# Side-chain swaps in a minibinder against a DUF6455 family protein

The target was a DUF6455 family protein from Sedimentitalea, or possibly one domain of it: MGIFSNLYKSTDLVNGMADRLCVGMSEFISQNPERYAPLLRTMAIKCTGCSAQADCHRLQGRSMHLDKAPMYCVNKTTLDALRQR

The starting design was an 80-residue minibinder: MNLDKLVIELGKKKYGFKFTFQVIAYLPYLETMSDEELDEFLEDFEEEIKKSKKLSKEMEEILSTLKEVVKMIKEERRKQ

Modelled complex:
């Protein structure tokens, strides 16, 4: 159960970050599930290994909008790329 | 594989994106489990829900969807 509870937390953090960056993950996956389902899965898995989850959670608690992912985010490259689409 | 598409379609009809994303993240781990391990996973998940302070329609939908996913994994194995 440990990996599944960490995946739950990780998906929540990725969703929260995407919301603050205005990245429409649900739209991407609806339009092209073969391309975006693996991408979103990879983001969740990377986040389970992230040592900065607490920092991410606190940032999300104090900010409702972000222009870019924080430098410590293991998913920064992916999230920033999805923002520009 | 093909289960990603099926989970996405179920989410559109029943559960919404946050739950869909969670199930998509779980799929590779679920696909590595034996049929017995999958049954144990569902039992453990159901027990965790019962211990939750909040009984909700969302928790029932999550369990229902996971049961469908396990069924699909077992069916895919039989096609081999």
């Amino acid at each position: 159960m440990g990996i599944f509870s960490n995946l739950y937390k990780s998906t929540d953090l990725v969703n929260g970050m995407a919301d603050r960056l205005c990245v429409g993950m649900s739209e991407f996956i609806s339009q092209n599930p073969e391309r975006y389902a693996p991408l979103l899965r990879t983001m969740a898995i990377k986040c389970t290994g992230c040592s900065a989850q607490a920092d991410c959670h606190r940032l999300q608690g104090r900010s409702m909008h972000l222009d870019k992912a924080p430098m410590y985010c293991v998913n920064k490259t992916t999230l920033d790329a999805l923002r520009q689409r | 594989m093909n289960l990603d598409k099926l989970v996405i379609e179920l989410g559109k009809k029943k559960y919404g994106f946050k739950f869909t994303f969670q199930v998509i993240a779980y799929l590779p781990y679920l696909e590595t489990m034996s049929d017995e391990e999958l049954d144990e996973f569902l039992e453990d998940f159901e027990e965790e829900i019962k211990k939750s302070k909040k009984l909700s329609k969302e928790m029932e939908e999550i369990l229902s969807t996971l049961k469908e996913v396990v069924k699909m994994i077992k069916e895919e194995r039989r096609k081999q």

The site was largely helical. It comprised a hydrophobic surface around target M25, I29, A37 and L40, bordered by the charged E34 and R41, and a patch near the target's N-terminus formed by F4, L7 and Y8. The binder met it mainly through helices 1 and 2.

All structures and binding effects described here were predicted by computation, and none was measured in the laboratory. Each mutant was built from, and compared with, the best design up to that point, termed the current lead.

## Helices 1 and 2 across the site

The first mutant combined F21K, I24L and P28E in helix 2, and its predicted affinity was lower. Binder F21 had lain against target T11, V14, N15, M25, L40 and A44, while binder I24 and P28 both met target R41. The mutant could not be placed reliably. A charged lysine in largely nonpolar surroundings was a plausible cost, although no swap was tested alone.

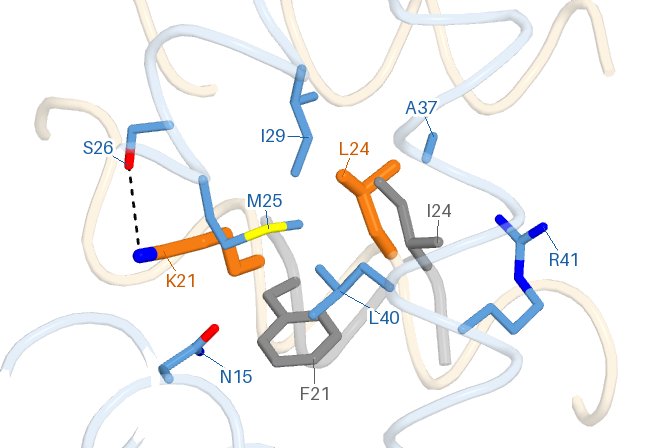
F21K and I24L near target M25, I29, L40 and R41, with old side chains in gray, new ones in orange and target residues in blue. Dashes in these pictures mark polar contacts in a single prediction; the discussion ignores those that don't recur across predictions.

D4I with Q22N was computed to be strongly unfavorable. In helix 1, binder D4 had rested on target A37 and formed a salt bridge with R41; in helix 2, binder Q22 had touched target Y8 and T11. No dependable model of the complex emerged, but isoleucine could not have kept the charge pair, and asparagine offered a shorter reach than glutamine.

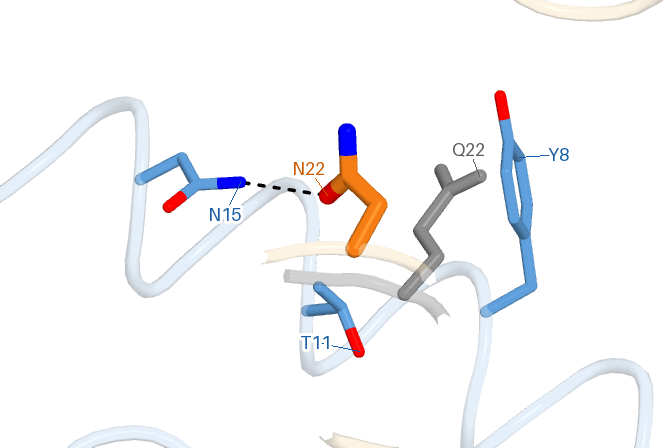
Q22N beside target Y8, T11 and N15.

Predicted affinity was far lower for D4F with F21H. This pair removed the carboxylate facing target R41 and put a smaller, more polar ring at the position facing target M25 and L40. Either change could have been costly, and the mutant's binding mode was too uncertain to separate them.

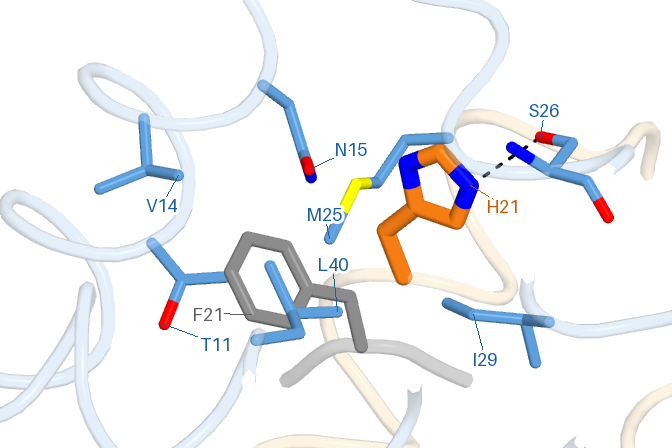
F21H among target T11, V14, N15, M25 and L40.

With D4A and Y26Q, the modelled interface deteriorated sharply. Binder Y26 had covered target F4 and L7 and hydrogen-bonded to the backbone of that F4. The new contacts could not be established. The results so far suggested that the starting arrangement relied on the salt bridge from binder D4, though every swap at that position had come with another.

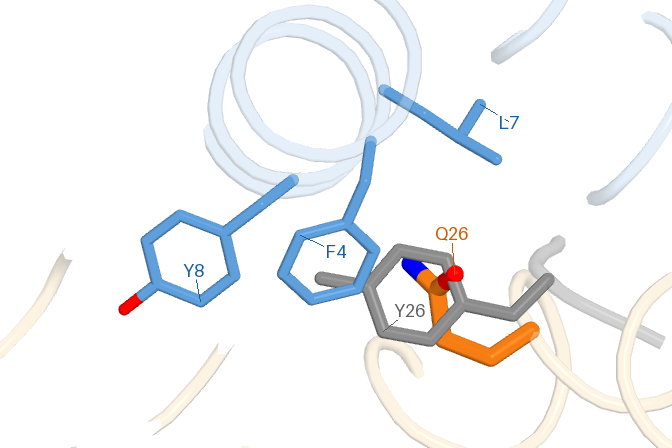
Y26Q next to target F4, L7 and Y8.

## The charged rim and the target's N-terminus

K5R, in helix 1, left predicted affinity essentially unchanged and was not kept. Arginine preserved the salt bridge to target E34, but the lysine's packing against that residue was lost, as was the hydrogen bond from binder Y26 to target F4. Either positive side chain appeared adequate here.

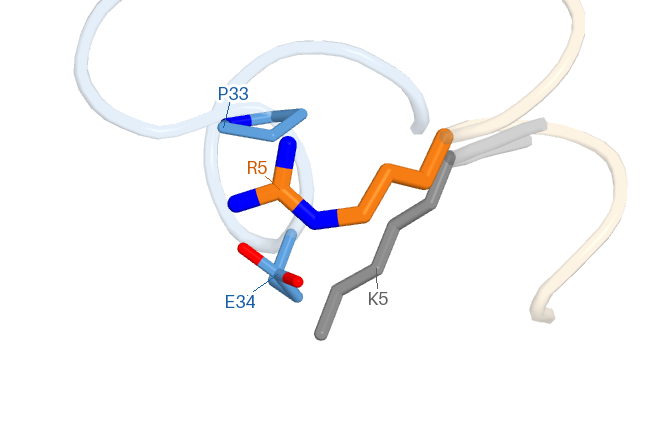
K5R opposite target P33 and E34.

The helix 1 swaps D4H and K12R were together computed to be highly unfavorable. Binder K12 had leaned on target S30, and arginine conserved its charge, whereas histidine could not replace the negative charge facing target R41. Position 4 was therefore the likelier cause, an inference with no reliable mutant structure to support it.

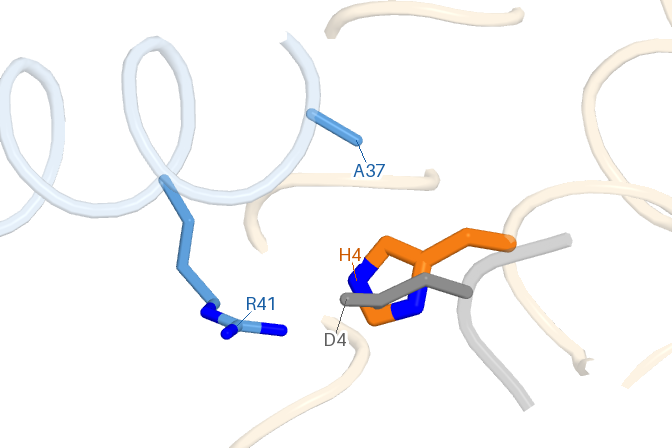
D4H beside target A37 and R41.

For Y26R, the modelled interface was about as good as before, and the starting design remained the current lead. Arginine still lay against target F4, but gave up the backbone hydrogen bond and the contact with target L7. Meanwhile, binder A25 reached that L7, and binder Q22 gained a hydrogen bond to the backbone of target Y8. These gains may have offset the losses.

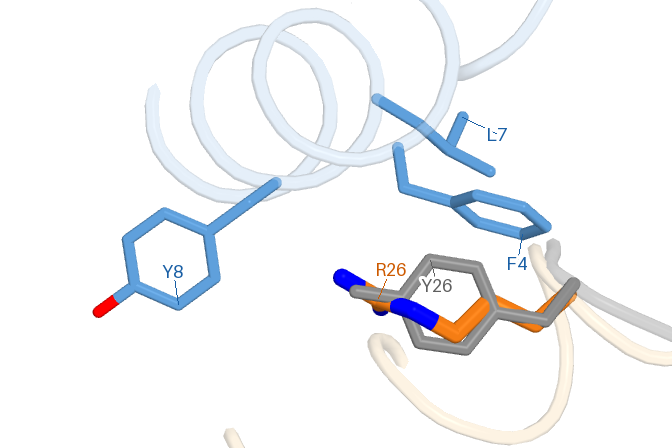
Y26R with target F4, L7 and Y8.

F45Y and E48D, both in helix 3, gave higher predicted affinity, and this mutant became the current lead. Neither original residue had made a persistent contact. Binder Y45 now packed against target M1, which binder D48 only grazed. Extending the interface to the target's N-terminus may have helped, but neither swap could be credited individually.

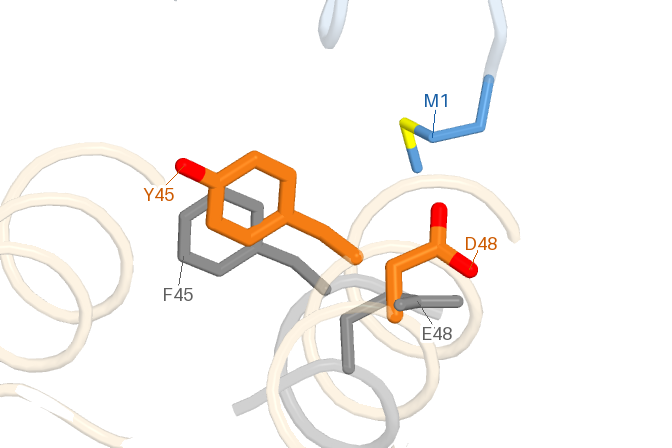
F45Y and E48D near target M1.

## Helix 2 and the hydrophobic surface

The modelled interface deteriorated severely with F21M and E58Q. Binder E58, in helix 4, had no stable partner on the target, whereas binder F21 sat at the centre of the site. The mutant's placement was unresolved. Flexible methionine may have filled that space less well than the aromatic ring in this arrangement of the two proteins.

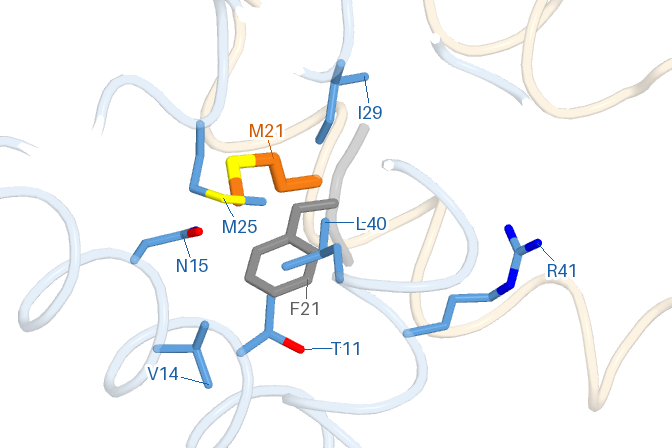
F21M among target T11, V14, N15, M25 and L40.

A mutant carrying I8V, I24L and Y26H was computed to be unfavorable. Binder V8 still met target I29 and P33, and binder H26 still met target F4 and L7. Binder L24 kept the backbone hydrogen bond to target R41 while its packing moved to I29 and A37. Elsewhere, binder Y29, L30 and M33 all lost contact with target F4. That loss may have outweighed new contacts from binder Y45 to the same ring and from binder Q22 to the backbone of target Y8.

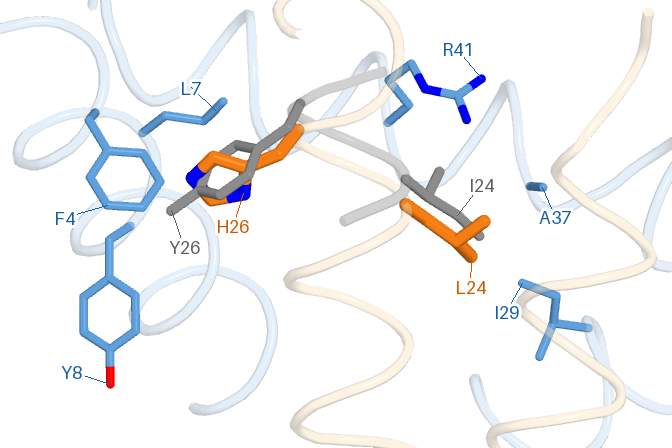
I24L and Y26H with target F4, L7, I29, A37 and R41.

Pairing I24Y with D44F made predicted affinity much lower. Binder I24 had packed against target R41 and hydrogen-bonded to it through the main chain, while binder D44, in helix 3, had only brushed target M1. The larger aromatic side chains may have been hard to accommodate, but no trustworthy geometry was available to show this.

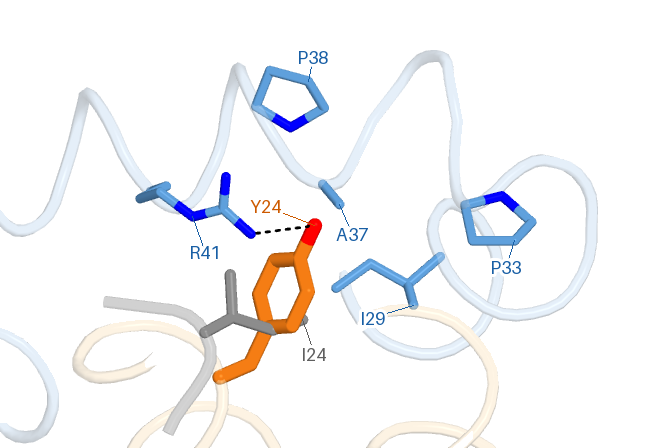
I24Y near target I29, P33, A37, P38 and R41.

With I24L and E58Q, the modelled interface improved, and both swaps were carried forward. Binder L24 retained the backbone hydrogen bond to target R41 but no longer packed against it. Binder Q58 made no lasting contact, and binder Y45 parted from target M1. The contacts did not explain the gain. Both swaps had appeared in earlier unfavorable mutants, a reminder that a combination says little about each of its members.

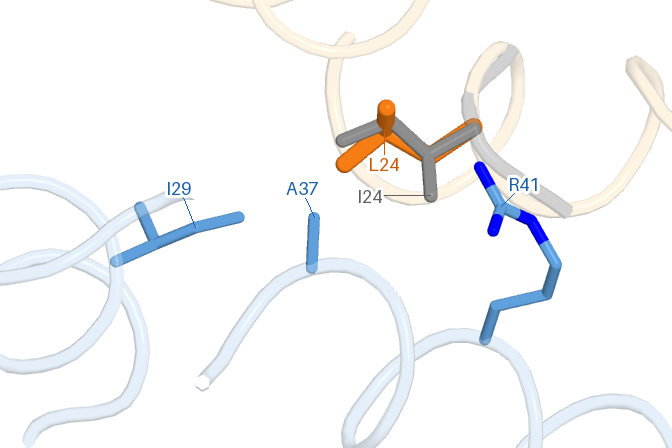
I24L beside target I29, A37 and R41.

## The target face from S26 to R41

D4Y, A25V and Y29P were together computed to be favorable, and the mutant became the current lead. The binder shifted on the target. Its Y4 lay across target P33, E34 and A37, giving up the salt bridge to R41. Binder V25, where alanine had made only glancing contacts, packed against target L40 and R41 and used its backbone to hydrogen-bond to the latter. Binder P29 also met that arginine, whereas the tyrosine it replaced had touched target I3, F4, L7 and I45.

Target E34 exchanged its salt bridge with binder K5 for a hydrogen bond with binder N2. Binder F21 gained target S26 and I29, while binder F17 lost target M25 and I29. The new helix 2 contacts with target R41 may have made the aspartate at binder position 4 dispensable, although the swaps were not separated.

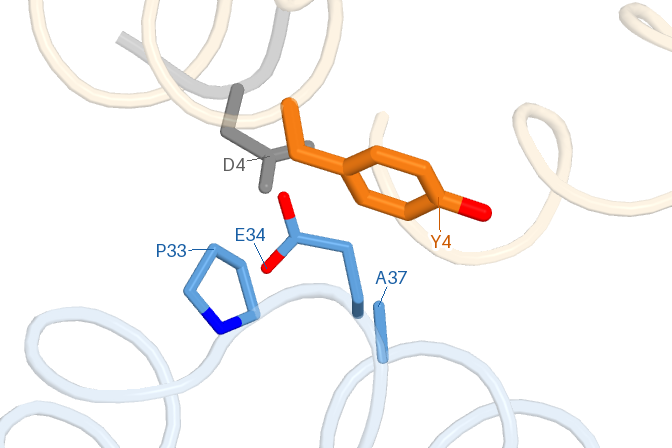
D4Y against target P33, E34 and A37, with the old binder laid onto the new pose.

I8D with D44S made little difference to predicted affinity, and neither was retained. Binder position 8 traded nonpolar contact with target I29 and P33 for a hydrogen bond to S30, while binder L24 picked up target I29, perhaps in compensation. Serine at binder position 44 touched target F4, as aspartate did in the current lead.

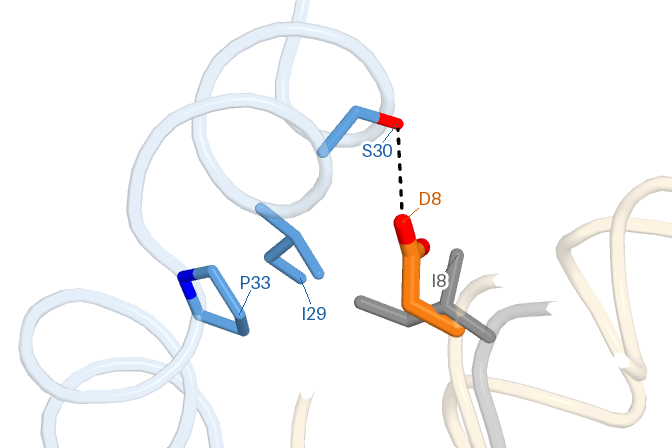
I8D near target I29, S30 and P33.

Predicted affinity was higher with F21M alone, and the swap joined the current lead. Methionine kept the contacts with target N15, M25, I29 and L40 but not S26, and binder I8 lost target I29. Earlier, F21M with E58Q had been computed to be strongly unfavorable, yet both were present here. The difference thus lay in the intervening swaps, and the shifted binder may have suited a flexible side chain better than a rigid ring.

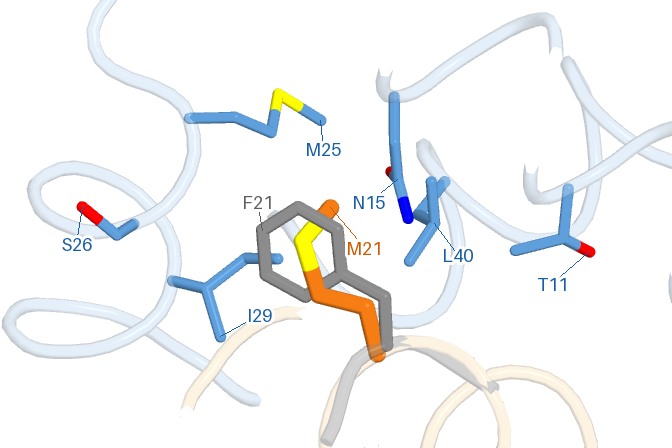
F21M among target N15, M25, S26, I29 and L40.

K5R, tested on this background, was computed to be roughly neutral and was not adopted. The lysine no longer had a regular partner, while arginine touched target P33 and hydrogen-bonded to the backbone of S30 and Q31. The cost of ordering and desolvating a long charged side chain may have cancelled these gains.

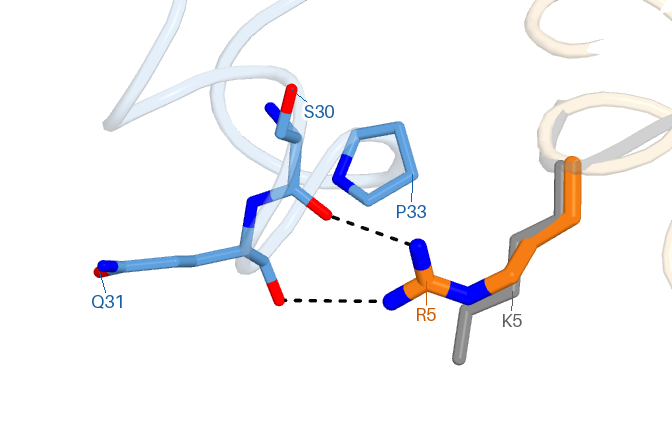
K5R beside target S30, Q31 and P33.

Under F17M, M21E and V25H, the modelled interface deteriorated greatly. Binder F17 had rested on target S26 and I29 in the current lead, whereas methionine only skimmed target S26 and S30. Binder E21 replaced the central packing with a hydrogen bond to target S26. Binder H25 left target L40 and R41 for Y8 and T11, hydrogen-bonding to the latter. The polar contacts probably could not make up for withdrawing from the hydrophobic surface.

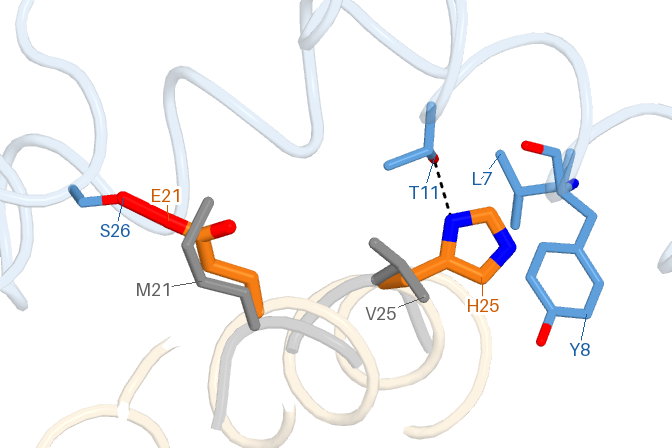
V25H and M21E with target L7, Y8, T11 and S26, the old binder being laid onto the new pose.

## The interface as a whole

The best design carried D4Y, F21M, I24L, A25V, Y29P, F45Y, E48D and E58Q: MNLYKLVIELGKKKYGFKFTMQVLVYLPPLETMSDEELDEFLEDYEEDIKKSKKLSKQMEEILSTLKEVVKMIKEERRKQ

Its predicted affinity was far higher than that of the starting design, and its interface was modelled with confidence.

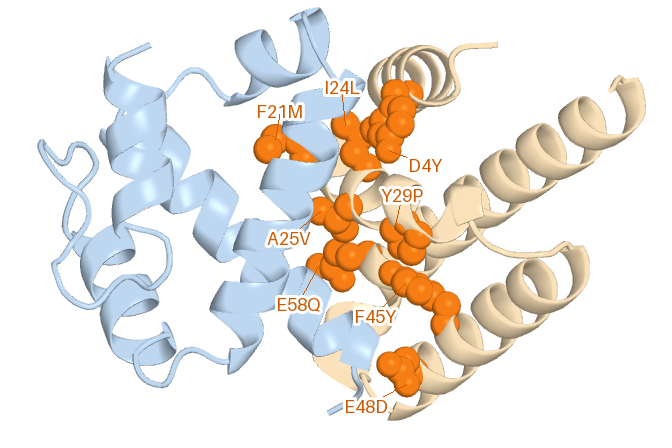
The final complex, with the target in pale blue, the binder in pale orange and side chains that differ from the start as orange spheres.

The predictions favored a nonpolar face on binder helix 2, with F17 against target S26 and I29, methionine at position 21 against target M25, I29 and L40, and compact residues at positions 25, 28 and 29 around target R41. On helix 1, they accommodated a tyrosine at position 4 across target P33, E34 and A37. Target F4 was surrounded by binder Y26, F41, D44, Y45, D48 and M59, with D48 also hydrogen-bonding to the backbone of target I3 and F4. Binder Q22, L55, Q58 and I62 covered target Y8, though many of these contacts were never tested individually.

Binder position 5 accepted either lysine or arginine, and positions 8 and 44 tolerated polar side chains in the shifted arrangement. The predictions disfavored combinations that put a charged or polar residue at position 21, added aromatic bulk at positions 24 and 44, or stripped packing from target F4. They also disfavored those that removed the salt bridge to target R41 without supplying other contacts to that arginine.